The target is an XRE family transcriptional regulator from Lactobacillales.

Target sequence: MENDKKRRRPPYKELMAWMILNDVERKDFMKVLNLKDATLSHRLNGTGSDFTPSEIRVLVKTYGKKMLSLFYFDE

Starting antibody Fv, numbered sequentially along each chain: VH: EVQLVESGGGLVQPKGSLKLSCAASGFTFSDDNMNWVRQAPGKGLEWVARIKNKANGYVTYYADSVKDRFTISRDDSQSMLYLQMNNLKTEDTAMYYCVRIGYPYWGQGTSVTVSS VL: DIQMTQSPASLSASVGETVTITCRASGNIHSMLAWFQQKQGKSPQLLVYNADILADGVPSRFSGSGSGTQYSLKINSLQPEDFGSYYCQHLDESPYTFGGGTKLEIK

Predicted complex (target, then binder):
Amino acid sequence: MENDKKRRRPPYKELMAWMILNDVERKDFMKVLNLKDATLSHRLNGTGSDFTPSEIRVLVKTYGKKMLSLFYFDE
Amino acid sequence: EVQLVESGGGLVQPKGSLKLSCAASGFTFSDDNMNWVRQAPGKGLEWVARIKNKANGYVTYYADSVKDRFTISRDDSQSMLYLQMNNLKTEDTAMYYCVRIGYPYWGQGTSVTVSS
Amino acid sequence: DIQMTQSPASLSASVGETVTITCRASGNIHSMLAWFQQKQGKSPQLLVYNADILADGVPSRFSGSGSGTQYSLKINSLQPEDFGSYYCQHLDESPYTFGGGTKLEIK
């Protein structure tokens, strides 16, 4: 069962930690990005399609420019 | 420094009412969701209620044990969190904590005793 | 609503031992789980968040693990200051329920 997951990129661990520390729920991301629960899990865990540039712009608009450092753009 | 200072606890009879307050300082209170957590003497922690910030519409949530009896509210201009407790029962006897989740901060608590 | 089942309810152990406390969620909480330590007469203190990230200042002998519905807190090489009560809390969706707690006592 765990072996059925196919990781395409590293999980967004820093983003998930930020969500916890800032009391931002998964449901908040689902609403803001118009995503279903499973799709958000794939985004966060690296097991499906990545966040789109449009989705990242929405997060930046909603939560501020600090969101950019939580994606692996400077890698 | 972040501070959360609860007040308004005391001794009250069953079916009585009490209003708890929490004065917040050291952070932008209006940006944060706030919670009440209680602990009965010698017992575990119980989440009681939550109110989200203005950006999230001040949505409220309650534990089933207090629903329709307790009302959480906030005053962002004064950085105050409130808990109005009505129709109190002996099982509401507890230390009540004002809590910011996330970047976690707990107040010192205010004691409520419901006894005849 | 998600219910948290924490076990054991109490645990006796000696200094130097390794202990494990577990929490089971009634539904998937997506690793949105925190562990707290509470000393007698004090407010709870955060130990672990996001299931496996140590809070600042927490000794490395503490570790969290798990995913989905099953989570654990492990304390290696138990120290005298580790005795007290431990609680898990999920932070997936409101209501943010706690586990029933584990009282860790010196043997």

All structures and binding effects here are model predictions, and experiments might show something different.

The first design changed H:arginine 50 to tyrosine (H: and L: mark the antibody's heavy and light chains, and unprefixed residues belong to the target). In CDR-H2, the arginine formed salt bridges with Asp23 and Glu25, both in a target loop. The design underperformed the starting sequence in silico by a wide margin. It could not be placed reliably on the target, probably because a neutral ring cannot balance those carboxylates.

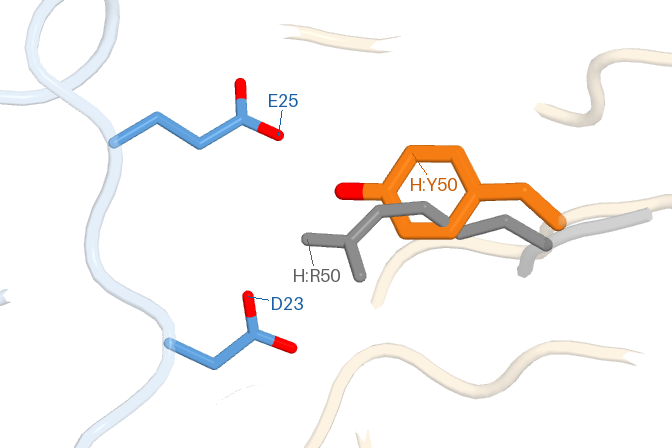
H:arginine 50 to tyrosine, laid onto the parent's pose near Asp23 and Glu25, with the old side chain gray, the new one orange and target residues blue. Each close-up shows one of several predicted models, with close polar atoms joined by dashes; the text goes by what most predictions agree on, which may be fewer bonds.

Next came L:tyrosine 49 to leucine, at a framework position that rested against Ala17, Ile20 and Leu21 on a target helix. In silico, this design badly underperformed the parent sequence, still the starting Fv. No dependable binding mode emerged, which suggested that hydrophobicity alone was not enough here.

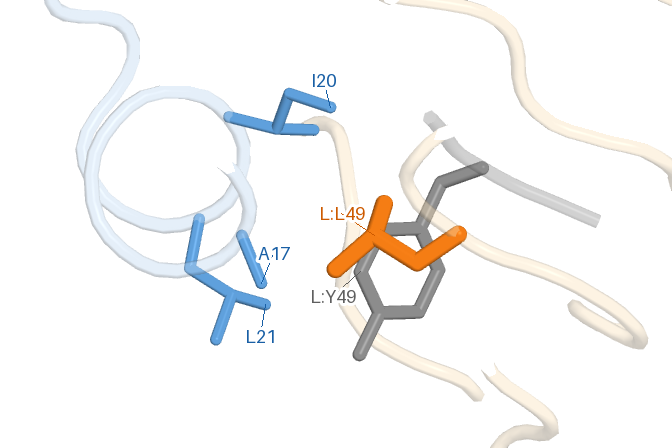
L:tyrosine 49 to leucine, with Ala17, Ile20 and Leu21.

Changing H:arginine 50 to lysine kept a positive charge opposite Asp23 and Glu25. The design underperformed in silico. Lysine still paired with those acids, and the L:Ser94 backbone gained a hydrogen bond to Glu25, but H:Lys52 lost its salt bridge to that residue. Arginine's broad guanidinium may organize this cluster of charges better than a compact amine.

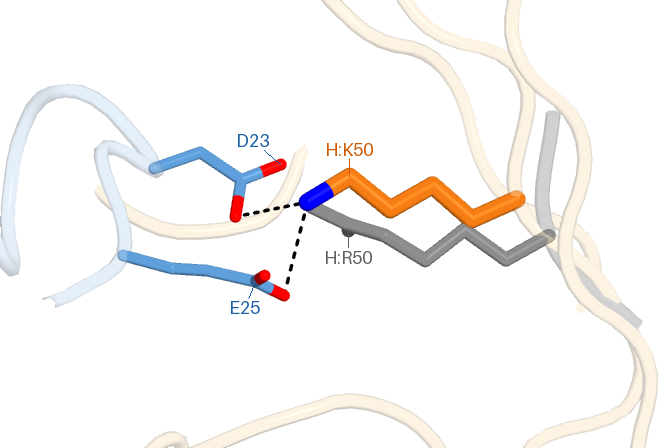
H:arginine 50 to lysine, with Asp23 and Glu25.

In CDR-H1, the edit H:asparagine 33 to glycine removed an amide that hydrogen-bonded to the side chain and backbone of Asp23. The result underperformed heavily in silico. Its placement was uncertain, consistent with the amide helping to hold the target loop in register.

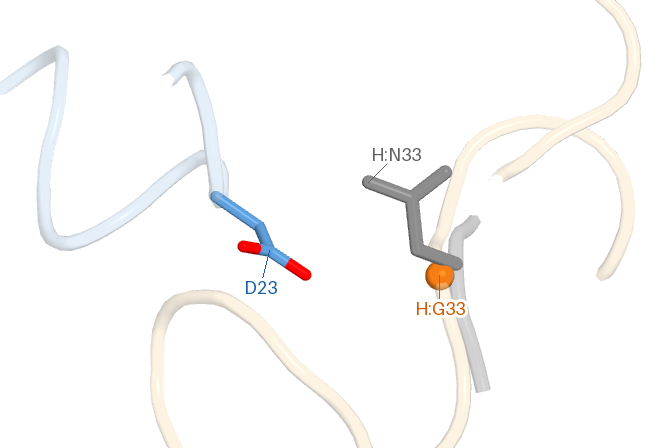
H:asparagine 33 to glycine, laid onto the parent's pose near Asp23.

The next edit was H:tyrosine 103 to alanine, in CDR-H3, where the tyrosine lay against Leu21 and shared a backbone-to-backbone hydrogen bond with it. This design roughly matched the parent sequence in silico and was not retained. The packing disappeared while the hydrogen bond survived, so the ring appeared dispensable.

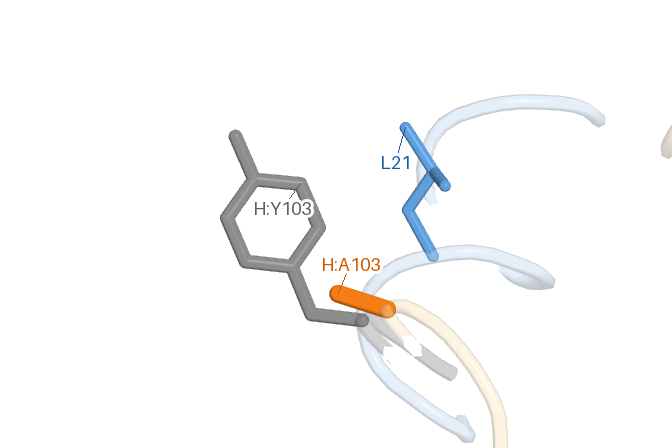
H:tyrosine 103 to alanine, with Leu21.

With L:tyrosine 49 to tryptophan, a larger ring replaced the one covering Ala17, Ile20 and Leu21. The parent sequence outperformed this design in silico. The modelled complex was too uncertain to interpret, though the indole may have been awkward to fit against the helix.

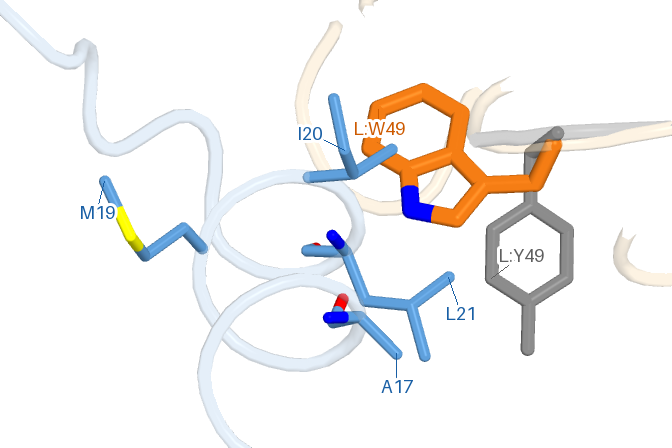
L:tyrosine 49 to tryptophan, laid onto the parent's pose near Ala17, Met19, Ile20 and Leu21.

In CDR-L3, L:leucine 91 to phenylalanine altered another side chain that leaned on Ile20. It underperformed in silico. The ring only grazed Ile20, and L:Tyr49 lost its packing there too. L:Asn50 gained contact with Met16 and L:Glu93 a salt bridge to Lys27, but these apparently did not make up for the looser fit around Ile20.

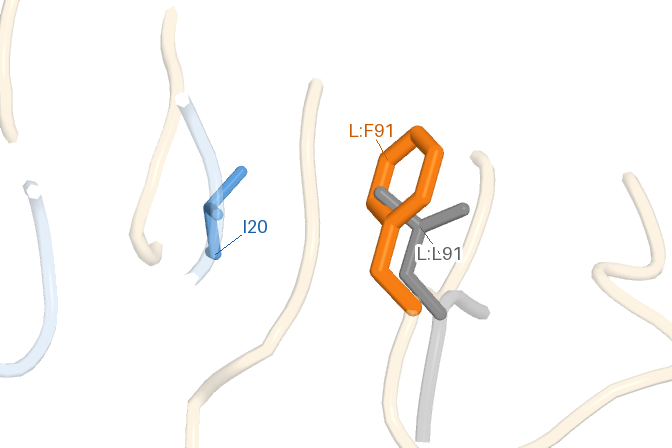
L:leucine 91 to phenylalanine, with Ile20.

The edit L:leucine 33 to isoleucine involved a CDR-L1 residue with no consistent target contact. This design outperformed the starting Fv in silico and became the parent sequence. The isoleucine hardly reached Ile20, and L:Leu91 lost its packing on that residue, so the contacts did not explain the gain. An indirect effect on the shape of CDR-L1 was possible.

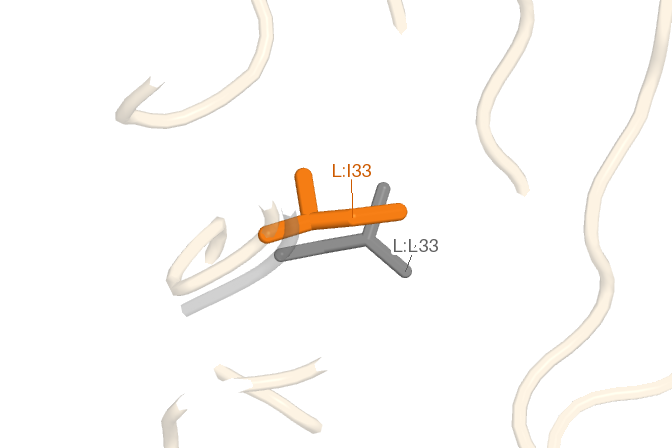
L:leucine 33 to isoleucine, with no target residue near enough to be drawn.

On this background, H:tyrosine 103 to serine replaced the residue that met Leu21 through its ring and backbone. The design fell far short in silico. Serine only brushed Leu21, and the backbone hydrogen bond was gone. Since alanine had been tolerated, albeit in the earlier parent, small size was an unlikely cause. A polar hydroxyl may have suited this greasy spot poorly or shifted the loop.

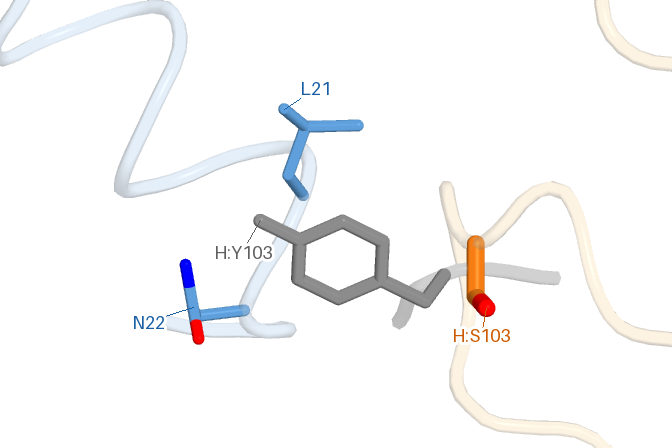
H:tyrosine 103 to serine, with Leu21 and Asn22.

The edit H:arginine 50 to lysine, at the partner of Asp23 and Glu25, was then made in the new parent sequence. Again it underperformed in silico. Lysine kept the salt bridges, while L:Ser94 gained hydrogen bonds to Glu25 and L:Tyr96 to Asp23. However, H:Lys52 again let go of Glu25, and H:Asn33 lost a hydrogen bond to Asp23. The arrangement around arginine seemed to matter more than the added bonds.

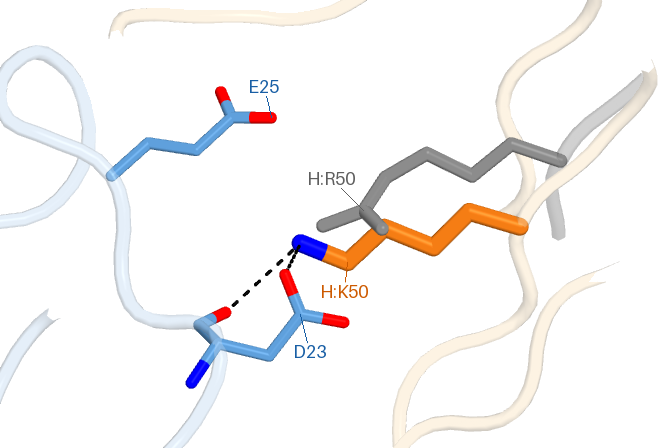
H:arginine 50 to lysine, with Asp23 and Glu25.

Another design changed L:tyrosine 49 to valine, where the ring now lay on Ile20 and Leu21. In silico it performed on a par with the parent sequence, which stayed in place. Valine packed against Ala17, Ile20 and Leu21, while L:Ile53 reached Ala17 and L:Leu91 regained Ile20. These gains may have offset the loss of hydrogen bonds from H:Asn33 to Asp23 and H:Tyr103 to Leu21, and of L:Asn50's packing on Ile20. A ring was thus not essential, though the contacts left unclear why leucine, in the earlier parent, had fared so much worse.

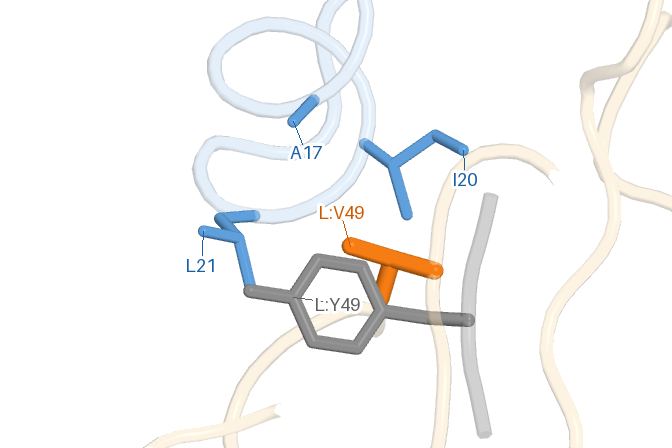
L:tyrosine 49 to valine, with Ala17, Ile20 and Leu21.

Back in CDR-H2, H:lysine 52 to glutamate reversed a charge that had been paired with Glu25 and Asp28. The design underperformed in silico. The glutamate found a salt bridge with Lys27 but also sat close to Glu25, where repulsion probably added to the cost of losing the original pairing.

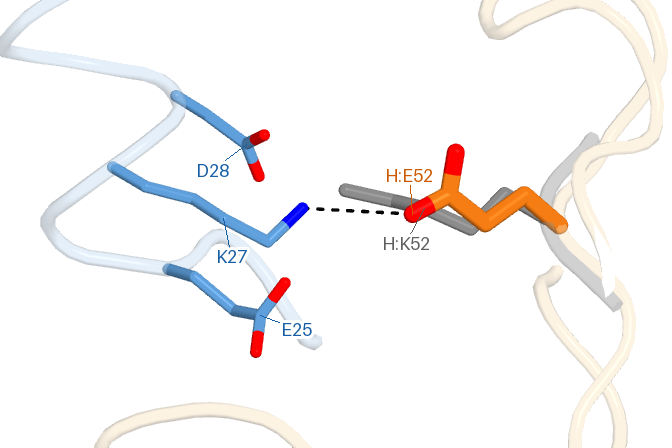
H:lysine 52 to glutamate, with Glu25, Lys27 and Asp28.

The edit H:lysine 52 to tyrosine offered Glu25 and Asp28 a neutral residue in place of their salt-bridge partner. This too underperformed the parent sequence in silico. Tyrosine lay against Glu25 and hydrogen-bonded to it, while H:Asn33 lost its packing on Asp23. Together with the glutamate result, this pointed to a need for positive charge.

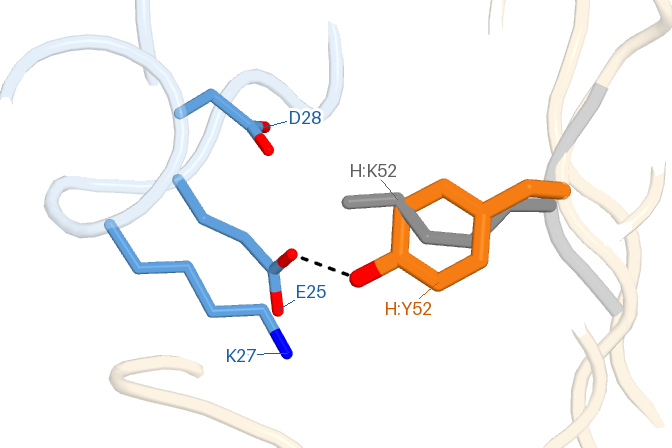
H:lysine 52 to tyrosine, with Glu25, Lys27 and Asp28.

Changing H:arginine 50 to histidine put an imidazole where the guanidinium had bridged Asp23 and Glu25. A large underperformance followed in silico, with no trustworthy placement on the target. Histidine is short and mostly neutral, so it probably lacked the reach and charge that had let lysine partly stand in.

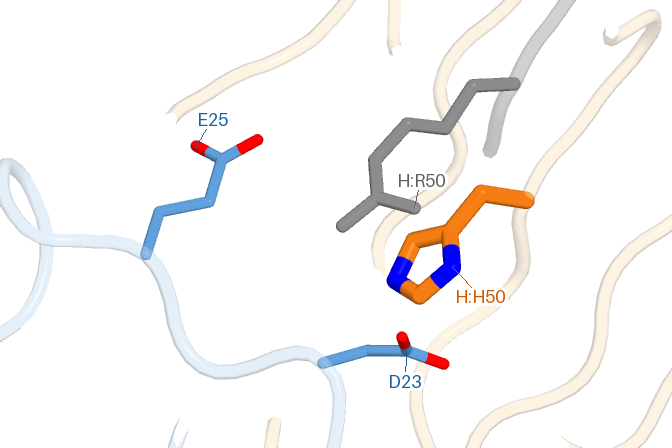
H:arginine 50 to histidine, with Asp23 and Glu25.

In CDR-H3, H:glycine 102 to asparagine added a side chain where the loop skimmed Ile20, Leu21, Asn22 and Asp23. The design underperformed severely in silico and found no convincing position on the target. There may have been no room for a side chain, or the loop may have needed a backbone conformation that favors glycine.

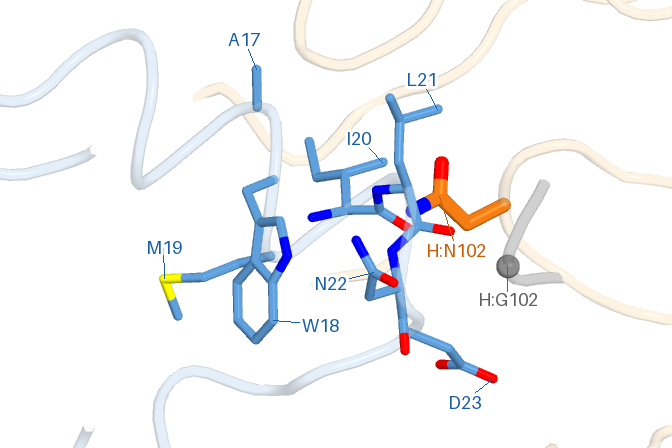
H:glycine 102 to asparagine, laid onto the parent's pose near the target stretch from Ala17 to Asp23.

The edit L:asparagine 50 to proline fell in CDR-L2, at a residue that sat against Ala17 and Ile20. The parent sequence far outperformed it in silico. The binding mode became uncertain, perhaps because proline constrained the backbone and distorted the turn facing the helix.

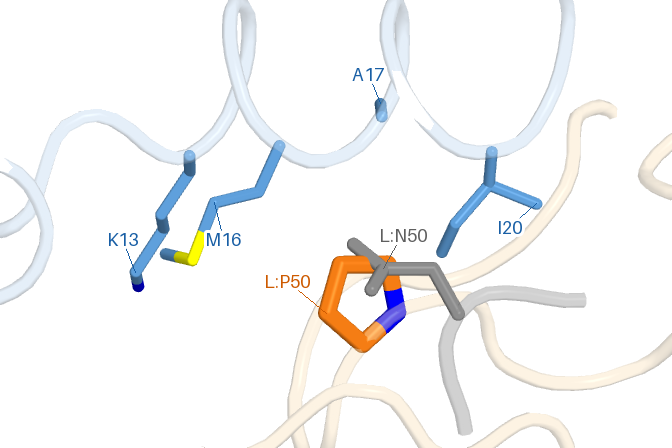
L:asparagine 50 to proline, with Lys13, Met16, Ala17 and Ile20.

Next was L:aspartate 92 to leucine, at a CDR-L3 position only lightly in touch with Glu25 and Arg26. It outperformed the parent sequence in silico and took its place. Leucine's contacts were just as marginal and offered no direct explanation. Removing a negative charge near the acidic target loop may have helped.

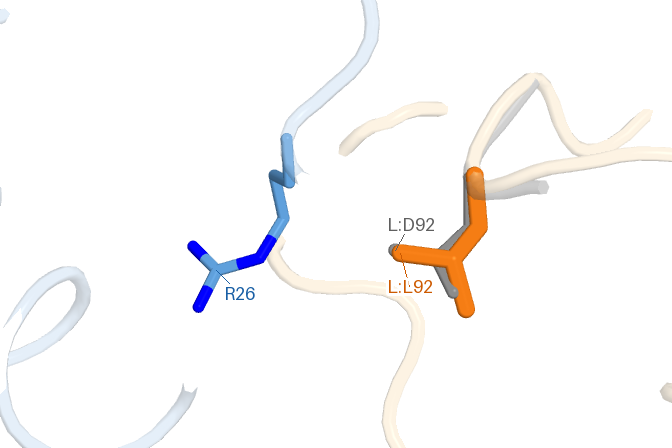
L:aspartate 92 to leucine, with Arg26.

With L:Ile33 and L:Leu92 in place, L:methionine 32 to arginine changed a CDR-L1 side chain that lay along Ile20 and Arg26. In silico, this design outperformed the parent sequence and was kept. Arginine preserved that packing and added a hydrogen bond to the backbone of Val24. Its long aliphatic stem probably stood in for methionine while its tip supplied the new bond, despite the like charge on Arg26.

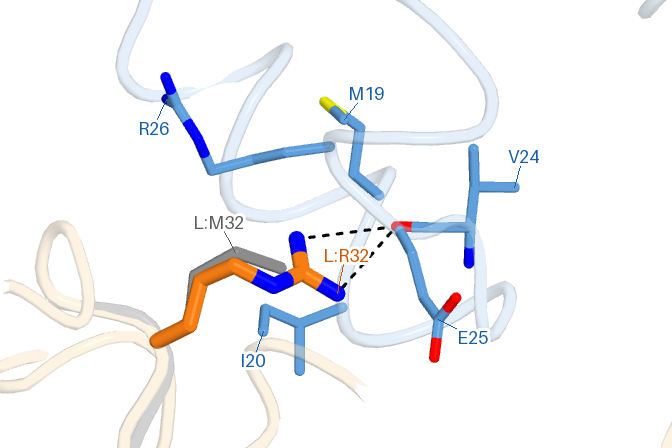
L:methionine 32 to arginine, with Met19, Ile20, Val24, Glu25 and Arg26.

That design was the best overall. Carrying L:Arg32, L:Ile33 and L:Leu92 with an unchanged heavy chain, it greatly outperformed the starting Fv in silico, and its interface was predicted with confidence.

Final sequence: VH: EVQLVESGGGLVQPKGSLKLSCAASGFTFSDDNMNWVRQAPGKGLEWVARIKNKANGYVTYYADSVKDRFTISRDDSQSMLYLQMNNLKTEDTAMYYCVRIGYPYWGQGTSVTVSS VL: DIQMTQSPASLSASVGETVTITCRASGNIHSRIAWFQQKQGKSPQLLVYNADILADGVPSRFSGSGSGTQYSLKINSLQPEDFGSYYCQHLLESPYTFGGGTKLEIK

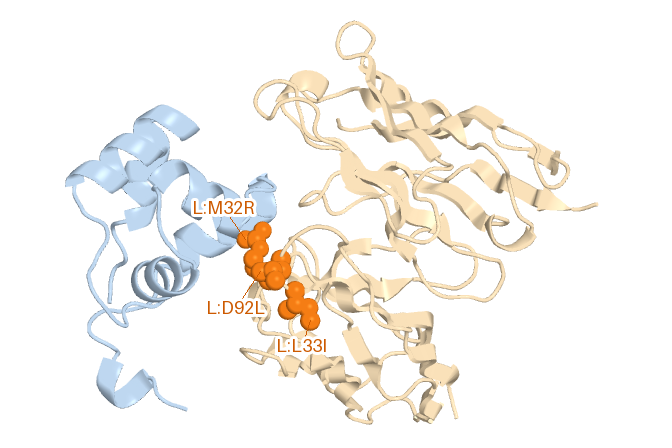
The whole final complex, with the target pale blue, the binder pale orange and the side chains that differ from the start as orange spheres.

The predictions favored a binder that met the acidic patch of Asp23, Glu25 and Asp28 with positive charge and hydrogen bonds. Arginine was preferred at H:50, lysine at H:52 and asparagine at H:33, with L:Tyr96 also bonding to Glu25. Neutral or acidic replacements for the basic residues were disfavored, and even lysine at H:50 fell short.

On the neighboring helix, the predictions favored well-fitted nonpolar contact with Ala17, Ile20 and Leu21: tyrosine or valine at L:49, rather than leucine or tryptophan, and leucine rather than phenylalanine at L:91. Tyrosine or alanine served at H:103, where serine did not. The loops looked best left with glycine at H:102 and without proline at L:50. The modelled gains came from the light chain, through an arginine at L:32 that packed on Ile20 and Arg26 while reaching the Val24 backbone, and through isoleucine at L:33 and leucine at L:92, whose benefits were probably indirect.